# Antibody Fv changes against a Paramecium ubiquitin-like domain-containing protein

The starting design is an antibody Fv whose heavy-chain loops sit along a positively charged strand of the target, a ubiquitin-like domain-containing protein from Paramecium. Its light chain reaches mainly the nearby loops.

Target: MQNSDLLVPVSIQLVDGPRIKKVLDKKFESNTELSAIEQQLRQLLNLEPQNGIQFTIGGQRNPHHIKLSQISSQMKQTKEILISIKVQY

Starting design: VH: EVQLVESGAEVKKPGSSVKVSCKASGGLPDNALISWVRQAPGQGLEWMGGIQSFNGKTNYAQKFQGRVTITADRSTSTVYMELSGLRSEDTAVYYCARLPELSPDWYIELWGRGTLVTVSS VL: QSVLTQPPSASGTPGQRVTISCSGSSSNIGRSHVYWYQQLPGTAPKLLIYRNKRRPSGVPDRFSGSKSGTSASLAISGLRSEDEADYYCATRDRSVDVLVFGGGTKLTVL

This is the structural model for those sequences.
């Protein structure tokens, strides 16, 4: 019971102009920062070091230090967090 | 081994339409992005448009907007390109092409062999 | 007439190094990765270079790419007769989100 309350299901999509790609569906600990998720995304997408990632959740840009628990507390429902990313070149 | 197999060569009259098919032998996964590129005899490559498999959304080059329609049938793993109002300058080899699934790049990783469409009266 | 400008032809002798230029704009090459395709006579194009300079598996390291500002270059060292082909640069135009091609360069090996 306590462990399931610590895990947050996250769905990540890449928004690239007119295109959308499903990148990752994974559960993360609620104290996970977006910066840690960024590192996994860089490997998965094989990004170049100069590429940036912009996170958008619920239509709002989010800084990389924010935790999933902070995002969950701001939402009406805390079930699944839908994250949109854009790659900056 | 994945292949893109286009339908056979066609001869069309001016003013008519053509519909070329492209079957993906390995299937159309959700992130599949299929584009169409044409090449007139002795000429260069020209991107026409593309489609996302899972949502059916299309993006067209302005030159072809209003004349081209790209659709997908996921049950048969087939993408179609229909070009209307054919003119003699539409005589070309038409390629279907696949972009990478898990990359922000727009390069074409896999090309079909192409199909010749000839427009003559 | 093509969005990206390439010389219409290039030539070299076996063993030489040749370069093929590709000139674009701030809306395309200036903001996007450049790709190169090789088209042998009578065949479909194949990917030669992606992300400006990366080679897919099976492409020999004598093919190299670079990008500076709004221009890109393909270099072929140790030129061989089988390199005789048409070469196309391509990129995304980010102002209209379409793929654009150069007009192609016919490489002749003398």
């Amino acid at each position: 019971m306590q462990n399931s309350d610590l895990l947050v299901p996250v769905s990540i999509q890449l928004v690239d102009g007119p295109r959308i790609k499903k990148v990752l569906d994974k559960k993360f600990e609620s104290n996970t920062e977006l910066s840690a998720i960024e590192q996994q995304l860089r490997q998965l997408l094989n990004l170049e070091p100069q590429n940036g990632i912009q996170f958008t959740i619920g239509g709002q840009r989010n800084p990389h230090h924010i935790k999933l628990s902070q995002i969950s507390s701001q939402m009406k429902q805390t079930k699944e967090i839908l994250i949109s990313i854009k790659v900056q070149y | 081994e994945v292949q893109l197999v286009e339908s056979g060569a066609e001869v069309k009259k001016p003013g008519s339409s053509v519909k070329v098919s492209c079957k993906a032998s390995g299937g159309l996964p959700d992130n599949a992005l299929i584009s169409w590129v044409r090449q007139a005899p002795g000429q260069g490559l020209e991107w026409m448009g593309g489609i996302q498999s899972f949502n059916g959304k299309t993006n067209y080059a302005q030159k072809f907007q209003g004349r081209v329609t790209i659709t997908a049938d996921r049950s048969t793993s087939t993408v179609y390109m229909e070009l209307s109002g054919l003119r003699s300058e539409d005589t070309a080899v038409y390629y279907c092409a696949r972009l990478p699934e898990l990359s922000p790049d727009w390069y074409i990783e896999l090309w079909g062999r192409g199909t010749l469409v000839t427009v003559s009266s | 007439q093509s969005v990206l400008t390439q010389p219409p032809s290039a030539s070299g002798t076996p063993g030489q190094r040749v370069t093929i230029s590709c000139s674009g704009s701030s809306s395309n090459i200036g903001r996007s990765h450049v790709y190169w395709y090789q088209q042998l006579p009578g065949t479909a194009p194949k990917l030669l270079i992606y992300r400006n300079k990366r080679r897919p598996s099976g492409v020999p390291d004598r093919f190299s790419g670079s990008k500076s500002g709004t221009s890109a270059s393909l270099a072929i060292s140790g030129l061989r007769s089988e390199d005789e082909a048409d070469y196309y640069c391509a990129t995304r135009d980010r102002s209209v989100d379409v793929l654009v091609f150069g007009g192609g360069t016919k490489l002749t090996v003398l």

Numbering is sequential along each chain. The heavy chain covers target Pro18 through Lys22, while light-chain partners include target Asp16, Glu48 and Tyr89. All structures and changes in binding are predicted, not measured. Each trial modifies the baseline, the best design so far.

## Trial 1: heavy-chain N31D + W106E + light-chain R31L

Heavy-chain Asn31 contacts target Lys21 and Lys22, and heavy-chain Trp106 contacts target Asp16, Pro18 and Arg19. Light-chain Arg31 grazes target Tyr89. Predicted call: far worse. No reliable pose emerges; losing tryptophan's broad packing surface may contribute.

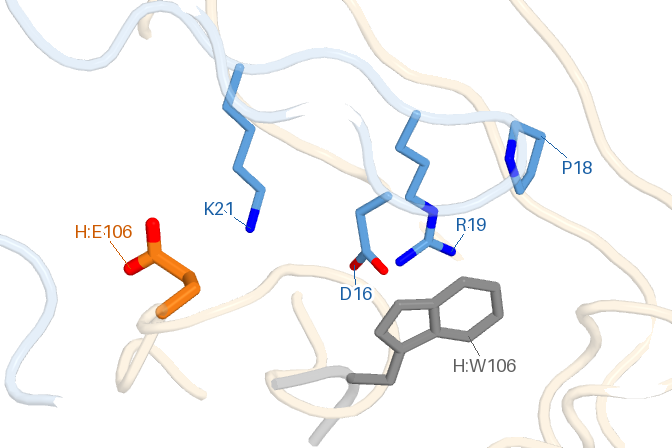
Heavy-chain W106E overlaid on the earlier pose near target Asp16, Pro18 and Arg19, with the old side chain gray, the new orange and target residues blue. In every panel, a dashed line is a polar contact in that particular model; only those that persist from model to model count as bonds in the text.

## Trial 2: light-chain H33A + R51Y

Light-chain His33 rests against target Tyr89, and light-chain Arg51 hydrogen-bonds to the target backbone at Leu45 and Asn46. On the target, the pair is a predicted impairment. The variant's placement is uncertain, so contacts cannot explain why.

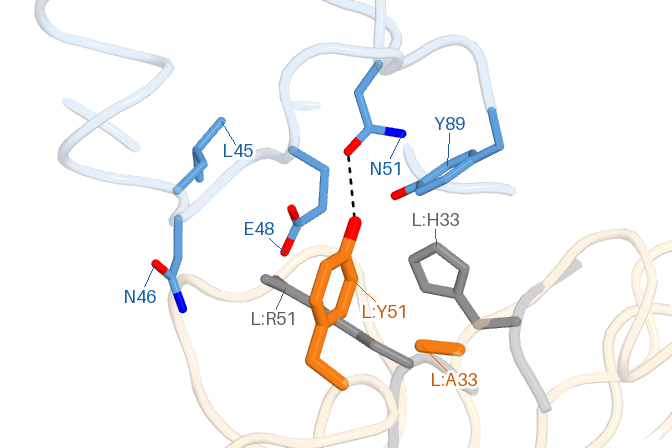
Light-chain H33A + R51Y near target Leu45, Asn46 and Tyr89.

## Trial 3: heavy-chain F54L + T58A

Heavy-chain Phe54 lies against target Ile20 and Lys22; Thr58 makes no lasting contact. The pair improves predicted affinity and joins the baseline. Leu54 keeps both partners, and heavy-chain Asp30 gains packing against target Lys22. A smaller hydrophobe may fit better, though neither change is isolated.

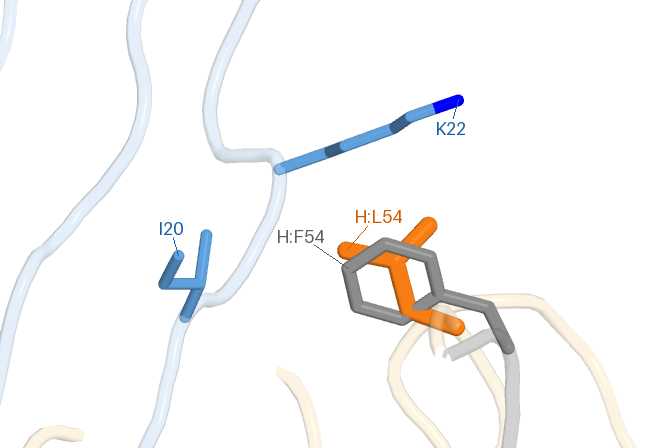
Heavy-chain F54L beside target Ile20 and Lys22.

## Trial 4: heavy-chain N31Q + L54E + light-chain R54H

Heavy-chain Asn31 and Leu54 together cover target Ile20 through Lys22, while light-chain Arg54 salt-bridges target Glu48. The changes make predicted binding weaker. Heavy-chain Glu54 and light-chain His54 hardly reach the target, and heavy-chain Asp30 loses its bridge to target Lys22. Lost packing and charge pairing probably both matter.

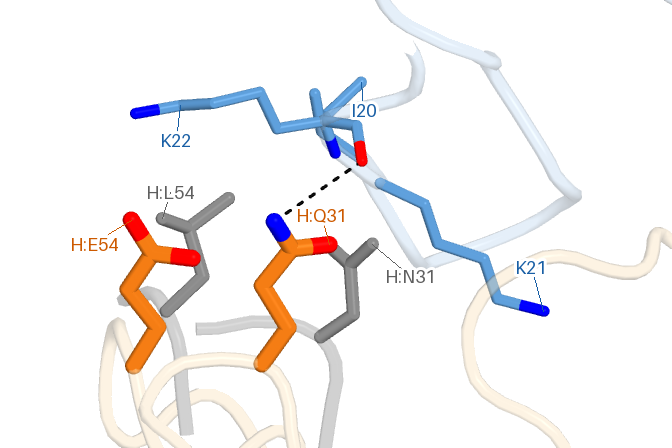
Heavy-chain N31Q + L54E beside target Ile20, Lys21 and Lys22.

## Trial 5: heavy-chain L54F + S103A + W106F

Leu54 meets target Ile20 and Lys22, Ser103's backbone bonds to target Lys21, and Trp106 contacts target Asp16, Pro18 and Arg19. Relative to the baseline, the modelled interaction is much weaker. No dependable pose results. Phenylalanine cannot make tryptophan's hydrogen bond to target Asp16, one possible cause.

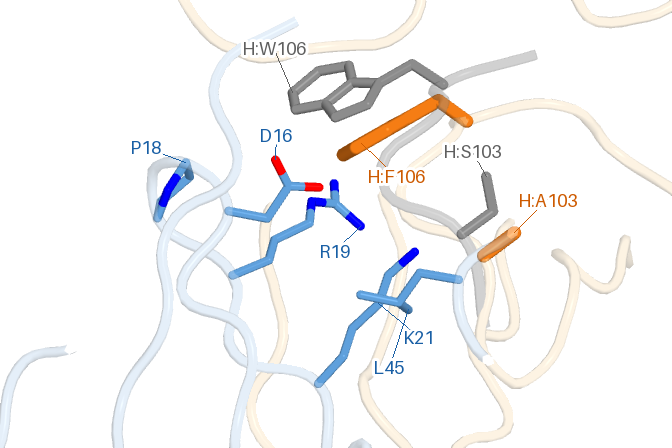
Heavy-chain S103A + W106F near target Asp16, Pro18, Arg19 and Lys21.

## Trial 6: heavy-chain P29T + L33E + light-chain H33N

Heavy-chain Pro29 has no steady partner, heavy-chain Leu33 lies against target Arg19 and Lys21, and light-chain His33 meets target Tyr89. The computed effect on binding is favorable, and all three changes carry forward. Heavy-chain Glu33 salt-bridges both basic residues, light-chain Asn33 retains the tyrosine contact, and heavy-chain Glu101 and Pro104 gain backbone hydrogen bonds. Charge complementarity is a plausible reason, untested alone.

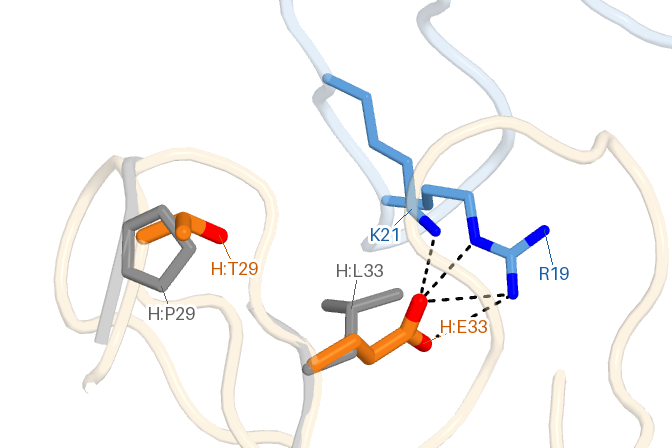
Heavy-chain P29T + L33E with target Arg19 and Lys21.

## Trial 7: heavy-chain E33D + P100R + P104G

Glu33 bridges target Arg19 and Lys21, Pro100's backbone bonds to that lysine, and Pro104 nestles against target Leu45, Leu47 and Val87. Predicted call: far worse. The pose shifts, Asp33 keeps only the arginine, Arg100 finds no stable partner, and Gly104 loses the hydrophobic patch. Shorter reach and a looser loop may be responsible.

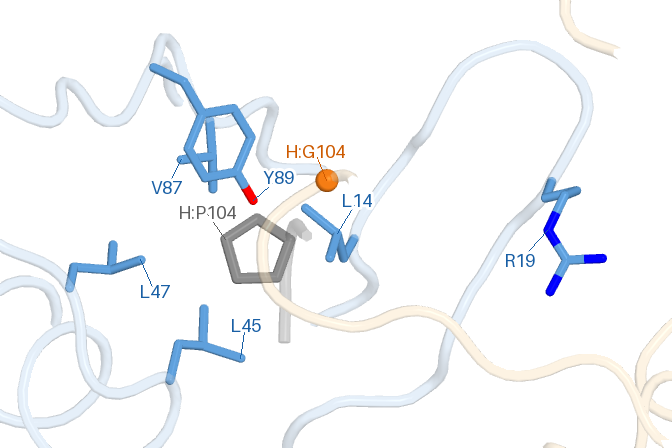
Heavy-chain P104G near target Leu45, Leu47, Val87 and Tyr89.

## Trial 8: heavy-chain L54R + E101D + light-chain R51I

Heavy-chain Leu54 touches target Ile20 and Lys22, heavy-chain Glu101 bonds through its backbone to target Lys21, and light-chain Arg51 bonds to target Leu45 and Asn46. On the target, this set is a predicted impairment. The Fv shifts, Arg54 trades packing for a hydrogen bond, Asp101 nearly disengages, and Ile51 leans on target Asn46. Heavy-chain Asp30's salt bridge also disappears, probably adding to the cost.

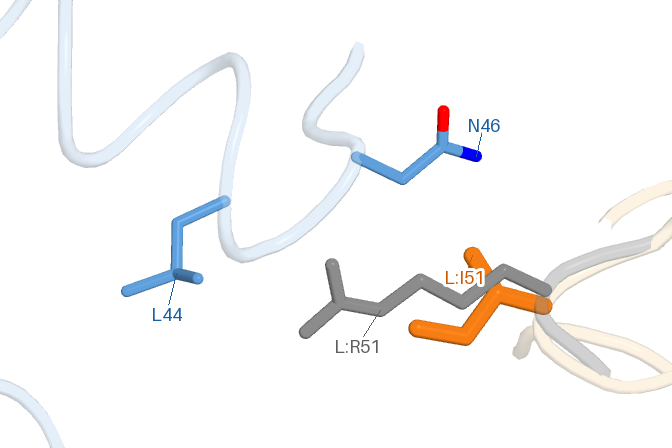
Light-chain R51I near target Leu44 and Asn46, with the old binder overlaid on the new pose.

## Trial 9: heavy-chain D30E + P100N + light-chain N33V

Heavy-chain Asp30, heavy-chain Pro100 and light-chain Asn33 contact target Lys22, Lys21 and Tyr89, respectively. The set weakens predicted affinity. Each replacement keeps its partner, but heavy-chain Glu33 loses its bridge to target Lys21, perhaps because proline helped shape the site.

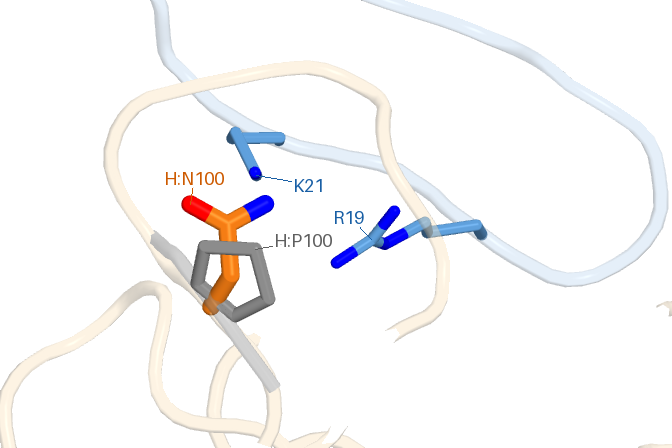
Heavy-chain P100N beside target Arg19 and Lys21.

## Trial 10: heavy-chain Q52V + light-chain V98T

Heavy-chain Gln52 rests on target Arg19; light-chain Val98 has no lasting contact. The pair leaves predicted binding about the same, so the baseline stays. Val52 touches target Arg19 and Lys21, while gains and losses elsewhere apparently cancel.

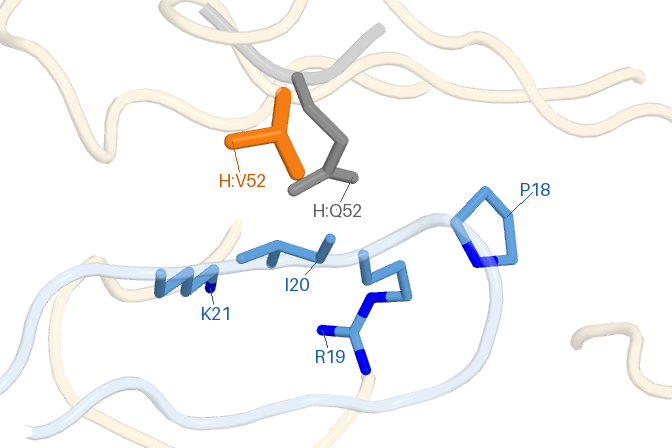
Heavy-chain Q52V beside target Pro18 through Lys21.

## Trial 11: heavy-chain Q52V + L99G + light-chain R51V

Heavy-chain Gln52 touches target Arg19, which heavy-chain Leu99 only brushes. Light-chain Arg51 bonds to target Leu45 and Asn46. Relative to the baseline, the modelled interaction is stronger, and the changes are kept. The new residues make little or no contact, but heavy-chain Asn55 gains target Ile20 and heavy-chain Asp105 gains target Tyr89. Smaller side chains may let neighbouring residues settle closer.

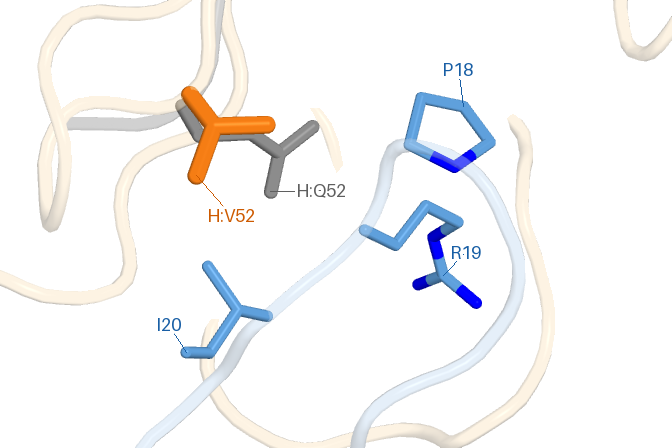
Heavy-chain Q52V beside target Pro18, Arg19 and Ile20.

## Trial 12: heavy-chain D30L + light-chain R94K

Heavy-chain Asp30 salt-bridges target Lys22; light-chain Arg94 bridges target Asp16 and lies against target Tyr89. The computed effect on binding is detrimental. Leu30 cannot pair with a charge, and Lys94 keeps its bridge but loses the tyrosine. Either loss could explain it.

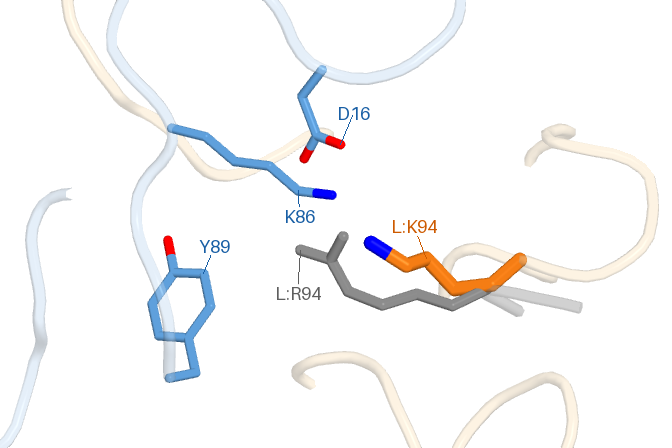
Light-chain R94K near target Asp16, Lys86 and Tyr89.

## Trial 13: heavy-chain N55F + S103R + light-chain D97S

Heavy-chain Asn55, heavy-chain Ser103 and light-chain Asp97 contact target Ile20, Arg19 and Pro18, respectively. Predicted call: far worse. All three replacements find contacts, but the Fv moves, and heavy-chain Asp30 and Glu33 lose their bridges to the target lysines. Added bulk may force the shift.

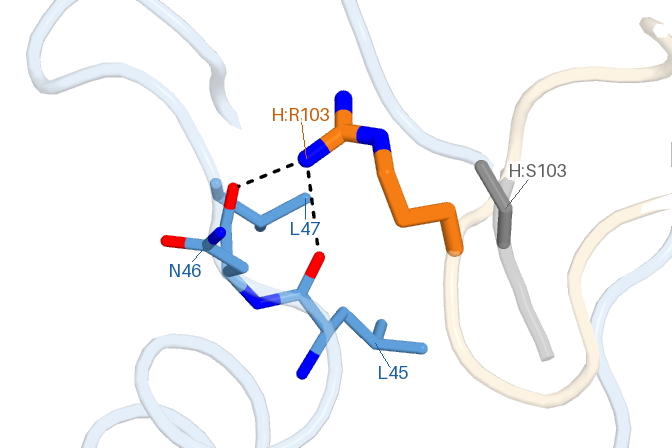
Heavy-chain S103R near target Leu45, Asn46 and Leu47.

## Trial 14: heavy-chain N31D + E33D

Asn31 hydrogen-bonds to the backbone of target Lys22, and Glu33 bridges target Arg19 and Lys21. On the target, the pair is a predicted impairment. Asp31 only skims the lysines, and Asp33 again reaches just the arginine. Placement seems to matter more than total negative charge.

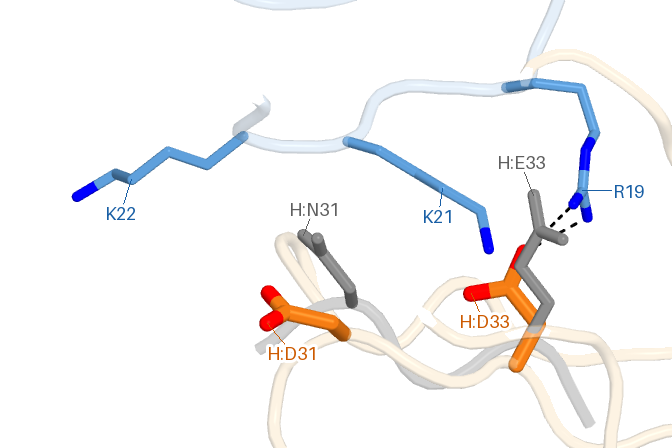
Heavy-chain N31D + E33D beside target Arg19, Lys21 and Lys22.

## Trial 15: heavy-chain N31Q + E33A + light-chain R31W

Heavy-chain Asn31 and Glu33 together hold target Arg19, Lys21 and Lys22; light-chain Arg31 grazes target Tyr89. The changes make predicted binding much weaker. The variant cannot be placed reliably, and alanine's inability to form salt bridges is a likely contributor.

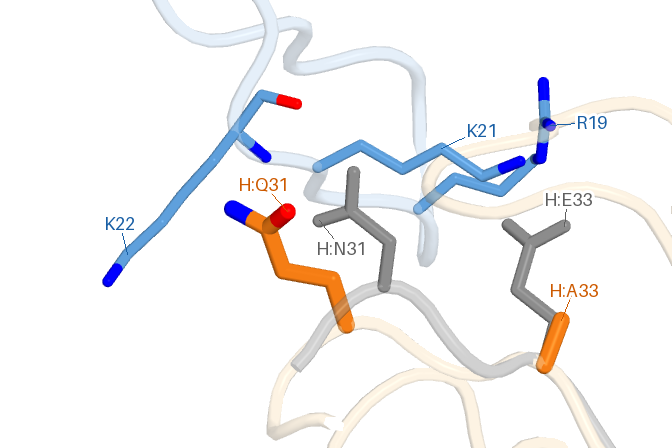
Heavy-chain N31Q + E33A overlaid on the earlier pose near target Arg19, Lys21 and Lys22.

## Final design

The best design carries heavy-chain P29T + L33E + Q52V + F54L + T58A + L99G and light-chain H33N + R51V. Its predicted binding is far better than the starting design's, with a confidently modelled interface.

Final sequence: VH: EVQLVESGAEVKKPGSSVKVSCKASGGLTDNAEISWVRQAPGQGLEWMGGIVSLNGKANYAQKFQGRVTITADRSTSTVYMELSGLRSEDTAVYYCARGPELSPDWYIELWGRGTLVTVSS VL: QSVLTQPPSASGTPGQRVTISCSGSSSNIGRSNVYWYQQLPGTAPKLLIYVNKRRPSGVPDRFSGSKSGTSASLAISGLRSEDEADYYCATRDRSVDVLVFGGGTKLTVL

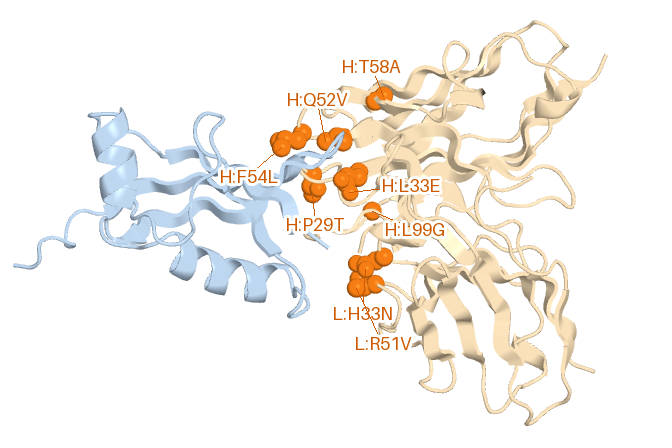
The final complex, with the target pale blue, the binder pale orange and changed side chains as orange spheres.

## What this target wants

The predictions favor well-placed acids against the basic strand: heavy-chain Glu33 spanning target Arg19 and Lys21, and heavy-chain Asp30 facing target Lys22, with neutral Asn31 alongside. They also favor heavy-chain Leu54 on target Ile20, heavy-chain Trp106 over target Pro18, and heavy-chain Leu102 and Pro104 on the hydrophobic patch around target Leu45. Light-chain Arg54 pairs with target Glu48, and light-chain Arg92 and Arg94 with target Asp16. Small residues suffice at heavy-chain 52 and 99 and light-chain 51.

In the heavy chain, the predictions disfavor shortening Glu33, charging position 54, adding bulk at 55 and 103, and replacing Asn31, Pro100, Pro104 or Trp106. Because every trial combines changes, these single-position preferences remain inferences.